Researcher: What surface does this minibinder cover?

Modeller: A patch of helices, loops and strands on a Phytophthora integrase zinc-binding domain-containing protein, where aromatic side chains lie among arginines and lysine. Every structure and binding outcome here is computed, not measured.

Researcher: The target sequence is: MDLRDEIVSAYADDAVYTGIVAYLRAPSDEILGALSRNTRNQIDRYHLDGDLLCYNIDKFDAPRVVVPNDDDLRARIIHEFHDSPMGAHLGREKTFAAVSRDFFWPHMYKWVRKWVRTCDTCQ

The starting binder, our first baseline, is: MSPLLLSIQEELERLGVSPRNQRIFLDFVEEVERELAEEGEESEEEIPEEIREFVDLLKRFDPFLFFDDEISEEEIRRELREIWEDFREDRRAQ

Predicted starting complex, target first:
């Protein structure tokens, strides 16, 4: 299963993103009211590209693919940009720039920082 | 309130940031502004520019610090401090 299919499949196991996807597919005041306050406050920043959830902070930002709260999936994404032979074990800032070009999740910088700080090769 | 803080507050209002998170962030900005002034290494004109760059970086790198109302004030402040220190380190390396 490729990464896109894994991300889409993983939305169903994440209560926050399941609610967002449900709202975007069938907007209603009932579904909107069932979302948390944090989610309602940000709902205009999300959209669907087919089955894929995307995020923009505002209209000037390029859309980024939302990665659900799945530790293995997020770690695999960072690994592709940092720890793989193609990634060249970039430093903190360059790893973040590479991952953030196409992907988004809450507190993503903290995740990347932690990953880079625990990399044995970069120590 | 300084022109820098008013400018940042207006932007946070435009983005829909909660009053609680606006206060936490503005208090942090005041704190680092004072730290830079006490260090004396930057001019009166450079300090607002550096803080604006930091705010722009936060908007791109971790906008959820602005929008998450469930995260505690202590955790928001800790995250802001860590990102600020990384930002300062990266600027000195350039």
């Amino acid at each position: 299963m490729d990464l896109r299919d894994e991300i889409v499949s993983a939305y169903a196991d994440d209560a926050v993103y399941t609610g967002i996807v449900a709202y975007l597919r069938a907007p209603s005041d009932e579904i909107l009211g069932a979302l948390s306050r944090n989610t309602r406050n940000q709902i205009d920043r999300y959209h669907l590209d087919g089955d894929l959830l995307c995020y923009n902070i505002d209209k000037f930002d390029a859309p980024r693919v939302v990665v659900p709260n799945d530790d293995d999936l997020r770690a695999r994404i960072i690994h592709e940009f940092h720890d793989s032979p193609m990634g060249a074990h970039l430093g903190r800032e360059k790893t973040f720039a590479a991952v953030s070009r196409d992907f988004f999740w809450p507190h993503m910088y903290k995740w990347v920082r932690k990953w880079v700080r625990t990399c044995d090769t970069c120590q | 309130m300084s022109p820098l803080l008013l400018s940042i507050q207006e932007e946070l209002e435009r983005l829909g940031v909660s009053p609680r998170n606006q206060r936490i962030f503005l208090d942090f900005v005041e704190e680092v502004e004072r730290e830079l002034a006490e260090e004396g290494e930057e001019s009166e004109e450079e300090i607002p520019e550096e803080i604006r760059e930091f705010v722009d970086l936060l908007k791109r790198f971790d906008p959820f610090l602005f929008f998450d109302d469930e995260i505690s004030e202590e955790e928001i402040r800790r995250e802001l401090r860590e990102i600020w220190e990384d930002f300062r380190e990266d600027r000195r390396a350039q």

So, D62N+F67Y: good idea or bad idea for binding?

Modeller: Bad idea; predicted binding drops. Binder loop residue D62 hydrogen-bonds to target H107, while helix 4's F67 rests against target Q42, R45 and I57. The swaps remove a charge and add a hydroxyl, but no reliable pose emerges to show which matters.

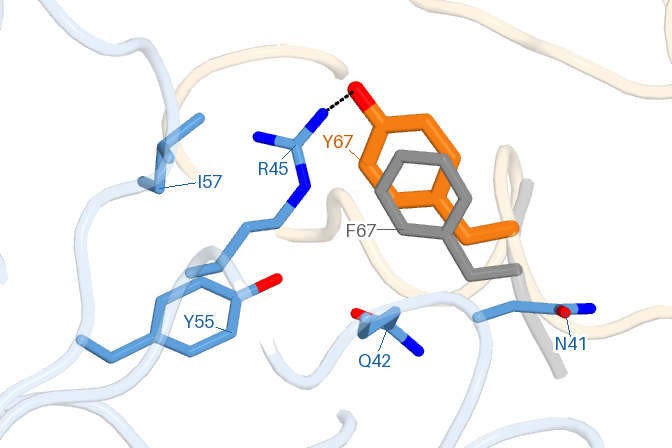
F67Y near target Q42, R45 and I57, with the old side chain gray, the new orange and target residues blue. In every panel, a dashed line is a polar contact in that particular model; only those that persist from model to model count as bonds in the text.

Researcher: Gain, loss or no change from K59I+F64I?

Modeller: No real change is predicted. Binder position 59 grazes target I57 either way. Binder I64 keeps target P106 but loses Q42, Y55 and F104; new contacts from binder F61 and F67 may compensate.

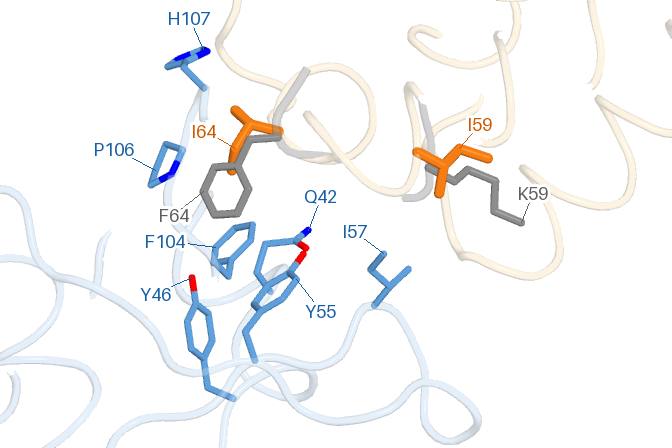
K59I+F64I near target Y55, I57, F104 and P106.

Researcher: Is binding preserved with L15W+P63K?

Modeller: No, it's predicted to fall sharply. Helix 1's L15 makes a backbone hydrogen bond to target R45, and helix 4's P63 meets target I57 and F104. Lysine may suit that nonpolar spot poorly, or tryptophan may be too bulky, but the variant's placement is uncertain.

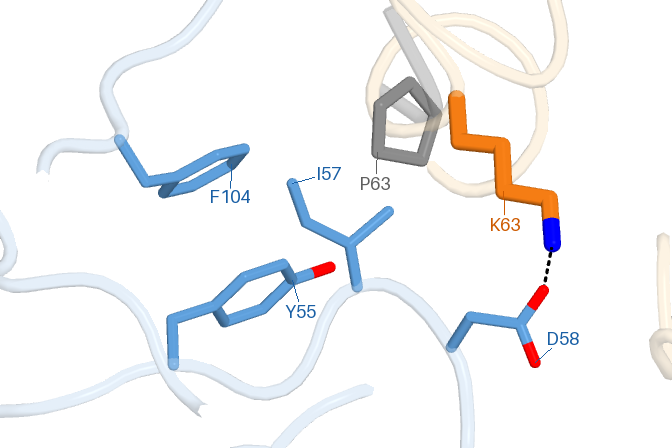
P63K near target Y55, I57 and F104.

Researcher: What happens to affinity with D62L+L65S?

Modeller: Predicted affinity falls. Both original residues touch target H107. Leucine cannot make aspartate's side-chain hydrogen bond, and serine offers little nonpolar surface, though without a dependable pose these explanations are tentative.

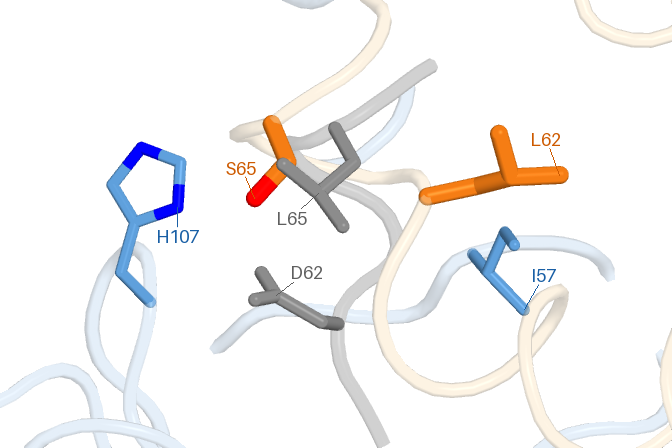
D62L+L65S laid onto the earlier pose, near target I57 and H107.

Researcher: L57I+F61S: good idea or bad?

Modeller: Good idea; predicted affinity rises greatly, and this becomes the baseline. In helix 3, L57 has no steady contact, whereas binder I57 reaches target F96 and Y109. S61 keeps F61's contacts with those rings and adds hydrogen bonds to the target backbone at H107, M108 and Y109, the first through its own backbone. Small serine plausibly allows a closer approach while isoleucine covers the rings, but neither swap is isolated.

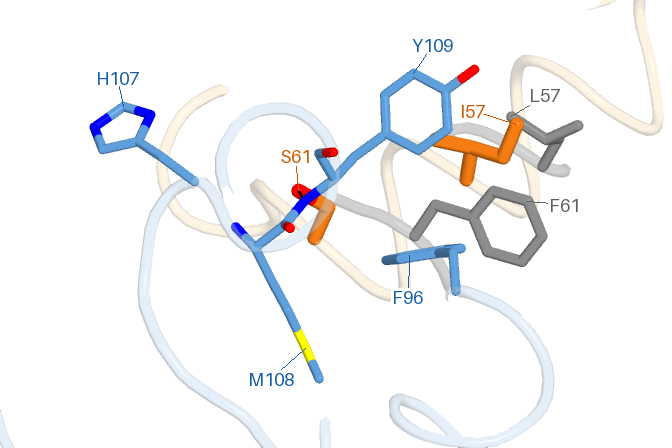
L57I+F61S near target F96, H107, M108 and Y109.

Researcher: Gain, loss or no change from L15I+F67L?

Modeller: Essentially no change in modelled binding. Binder I15 keeps the backbone bond to target R45. Binder L67 still covers target Q42, R45 and I57, suggesting a ring is unnecessary there.

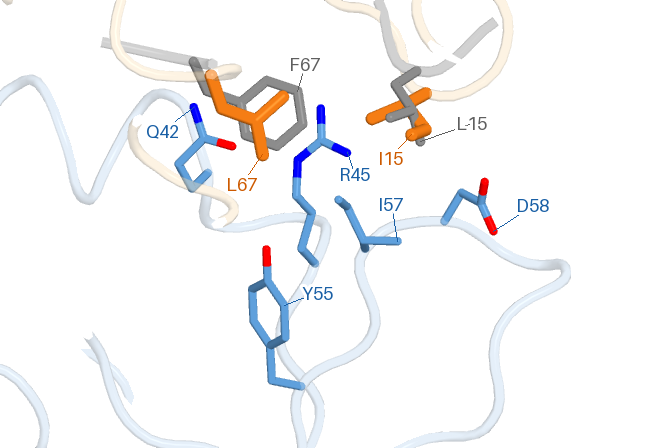
L15I+F67L near target Q42, R45 and I57.

Researcher: Does binding survive I57V+F64P?

Modeller: Yes, it's essentially preserved in the prediction. Binder V57, branched like isoleucine, retains target F96 and Y109. Binder position 64 trades target P106 and H107 for N38.

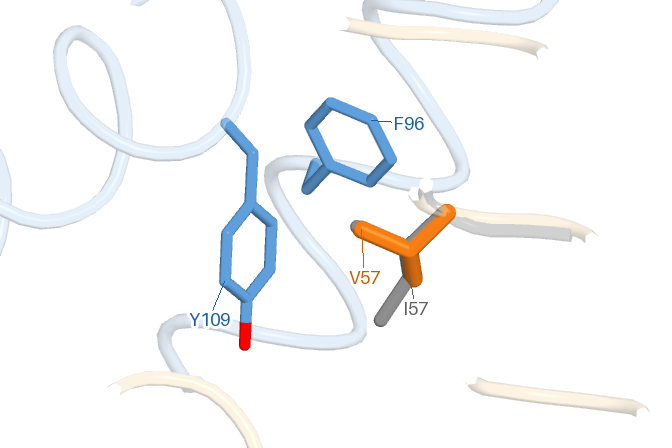
Binder I57V near target F96 and Y109.

Researcher: What does R60K+D68E do to affinity?

Modeller: Computed affinity holds steady. Binder K60 still lies against target F96 and S100 but loses arginine's hydrogen bonds to S100. In the binder's loop, position 68 exchanges a salt bridge with target R37 for a hydrogen bond to N38.

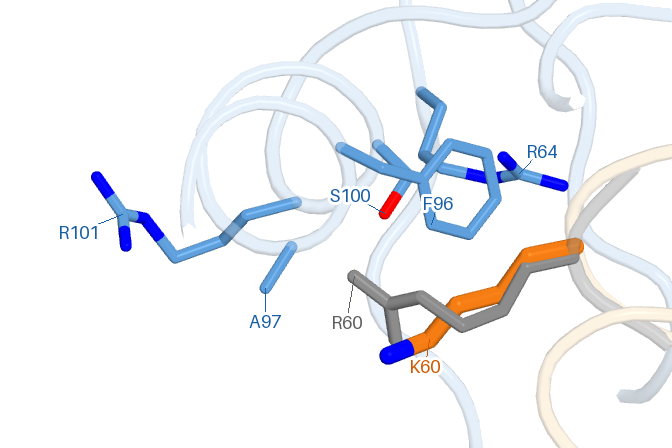
R60K near target R64, F96 and S100.

Researcher: Is E82Y+E89Q a good idea or a bad one?

Modeller: Bad; modelled binding drops. In helix 5, E82 forms a salt bridge with target K110, and E89 with target R113 and R117. Tyrosine merely leans on K110, and glutamine just brushes R113. Losing those charge pairs probably explains the drop.

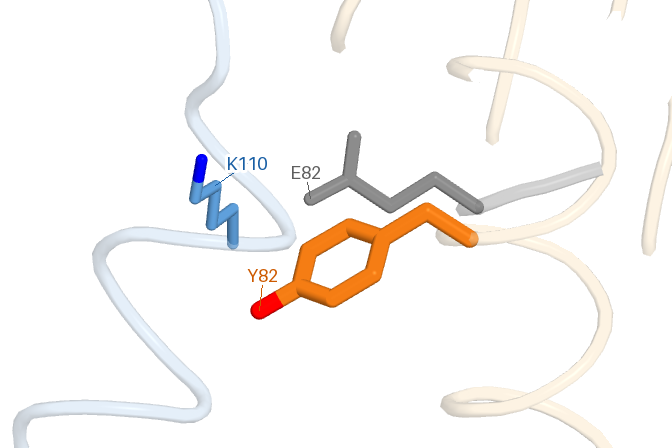
E82Y near target K110.

Researcher: Gain, loss or no change from I57S+S61D?

Modeller: A large predicted loss. Binder S57 lets go of target F96 and Y109, D61 loses serine's hydrogen bonds, and the pose shifts. A small polar group probably covers the rings poorly, and a carboxylate may be costly to bury against the backbone.

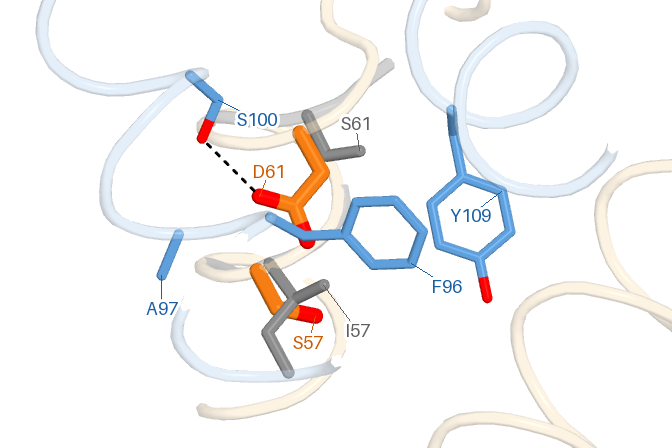
I57S+S61D near target F96 and Y109, with the old binder laid onto the new pose.

Researcher: Is binding preserved with F64A+D86M?

Modeller: Preserved and improved, by prediction, so both swaps join the baseline. Binder A64 gives up target P106 and H107. In helix 5, M86 loses aspartate's salt bridge to target R113 but lies against both K110 and R113. Methionine may suit their hydrocarbon stems, though this step cannot apportion credit.

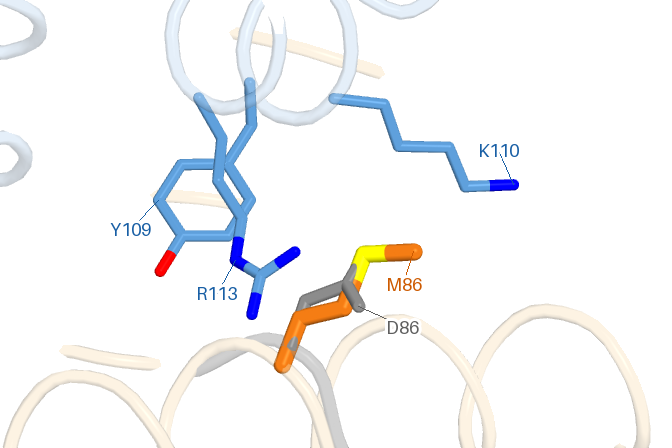
D86M near target Y109, K110 and R113.

Researcher: What happens when L15I+F67L goes into this baseline?

Modeller: Predicted affinity again holds steady. Binder I15 keeps leucine's contacts. Binder L67 loses target I57, which binder P63 picks up.

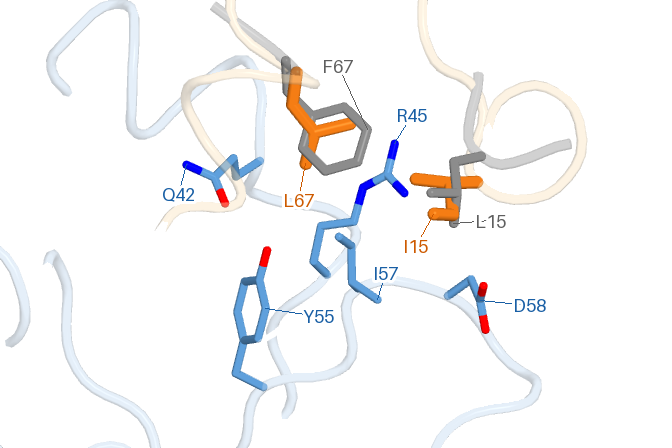
L15I+F67L near target Q42, R45, I57 and D58.

Researcher: R60L+F67L: good idea or bad?

Modeller: Neither, really; computed binding is about level. Binder L60 loses its hydrogen bonds to target R64 and S100 but still touches F96 and S100, while binder L67 keeps phenylalanine's partners.

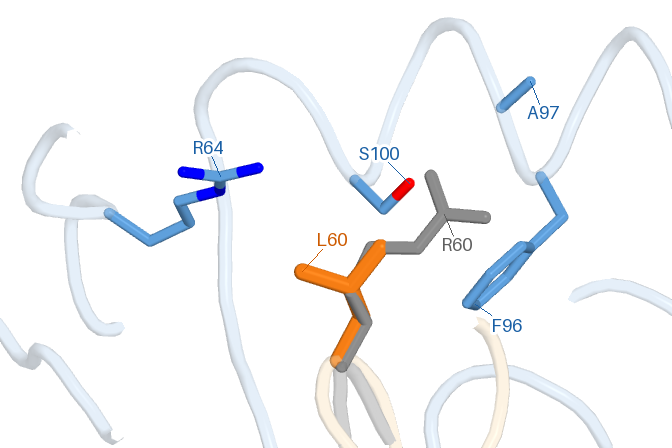
R60L near target R64, F96 and S100.

Researcher: Gain, loss or no change from L15I+R60L?

Modeller: No appreciable change is predicted. Binder I15 preserves its contacts, and here L60 keeps the backbone bond to target R64, losing only the hydrogen bond to S100. Packing seems to matter more than charge at binder position 60.

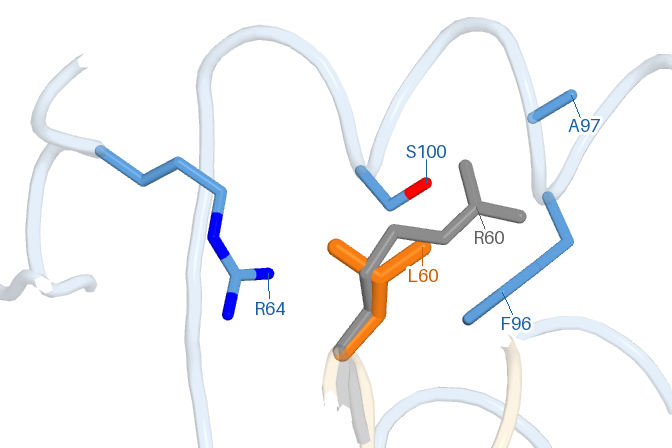
R60L beside target R64, F96, A97 and S100.

Researcher: Is binding preserved with D68P+R91G?

Modeller: No, predicted binding is reduced. Binder P68 settles against target N38, which aspartate only skims, and G91 loses a faint contact with target E93. The contacts don't explain the drop; proline might constrain the loop, or glycine loosen helix 5.

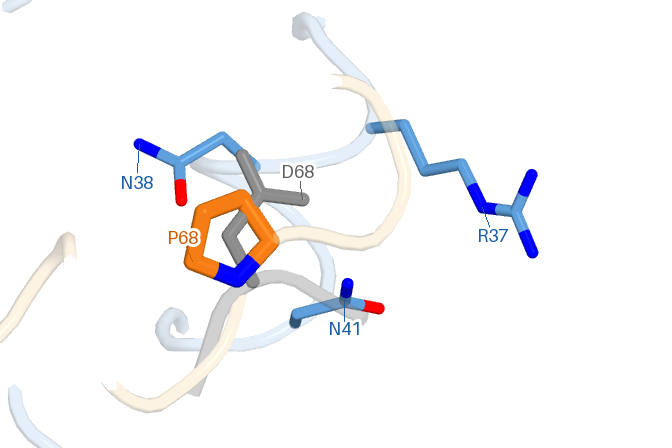
D68P near target R37, N38 and N41.

Researcher: What happens to affinity with L15I+D62N?

Modeller: It's expected to hold steady. Binder I15 keeps its partners, and N62 still hydrogen-bonds to target H107, so the charge appears dispensable here. That casts suspicion on F67Y in the first step, although the baseline differs.

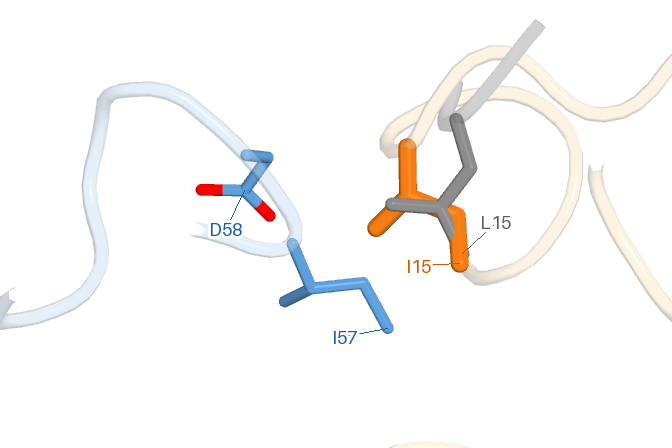
L15I near target I57 and D58.

Researcher: Which design comes out best?

Modeller: The one carrying L57I+F61S+F64A+D86M, predicted to bind far better than the start, with a confidently modelled interface: MSPLLLSIQEELERLGVSPRNQRIFLDFVEEVERELAEEGEESEEEIPEEIREFVDILKRSDPALFFDDEISEEEIRRELREIWEMFREDRRAQ

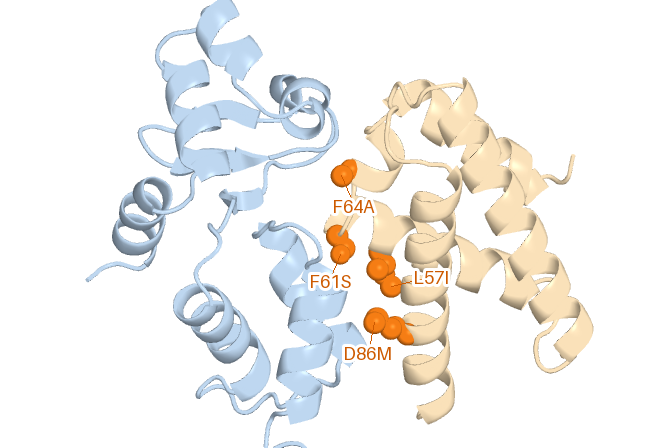
The final complex, with the target pale blue, the binder pale orange and the side chains of L57I+F61S+F64A+D86M as orange spheres.

Researcher: What does this target want from a binder?

Modeller: The predictions favor a branched nonpolar residue at binder position 57 against target F96 and Y109, and serine at 61 bonding to the target backbone from H107 to Y109. Nearby, they favor keeping a hydrogen-bonding side chain at binder 62 and proline at 63. Along helix 5, they favor acidic residues at 82, 89 and 90 facing target K110, R113, R117 and R92, with binder M86, accompanied by A64.

There is latitude elsewhere in the binder: leucine or isoleucine at 15, arginine, lysine or leucine at 60, smaller nonpolar residues at 64, and phenylalanine or leucine at 67. The predictions most disfavor a polar 57 with a charged 61, and a bulky 15 with a charged 63. They also argue against neutralizing 82 and 89, and against D62N+F67Y, D62L+L65S and D68P+R91G. Because every step pairs two swaps, each single-position preference remains an inference.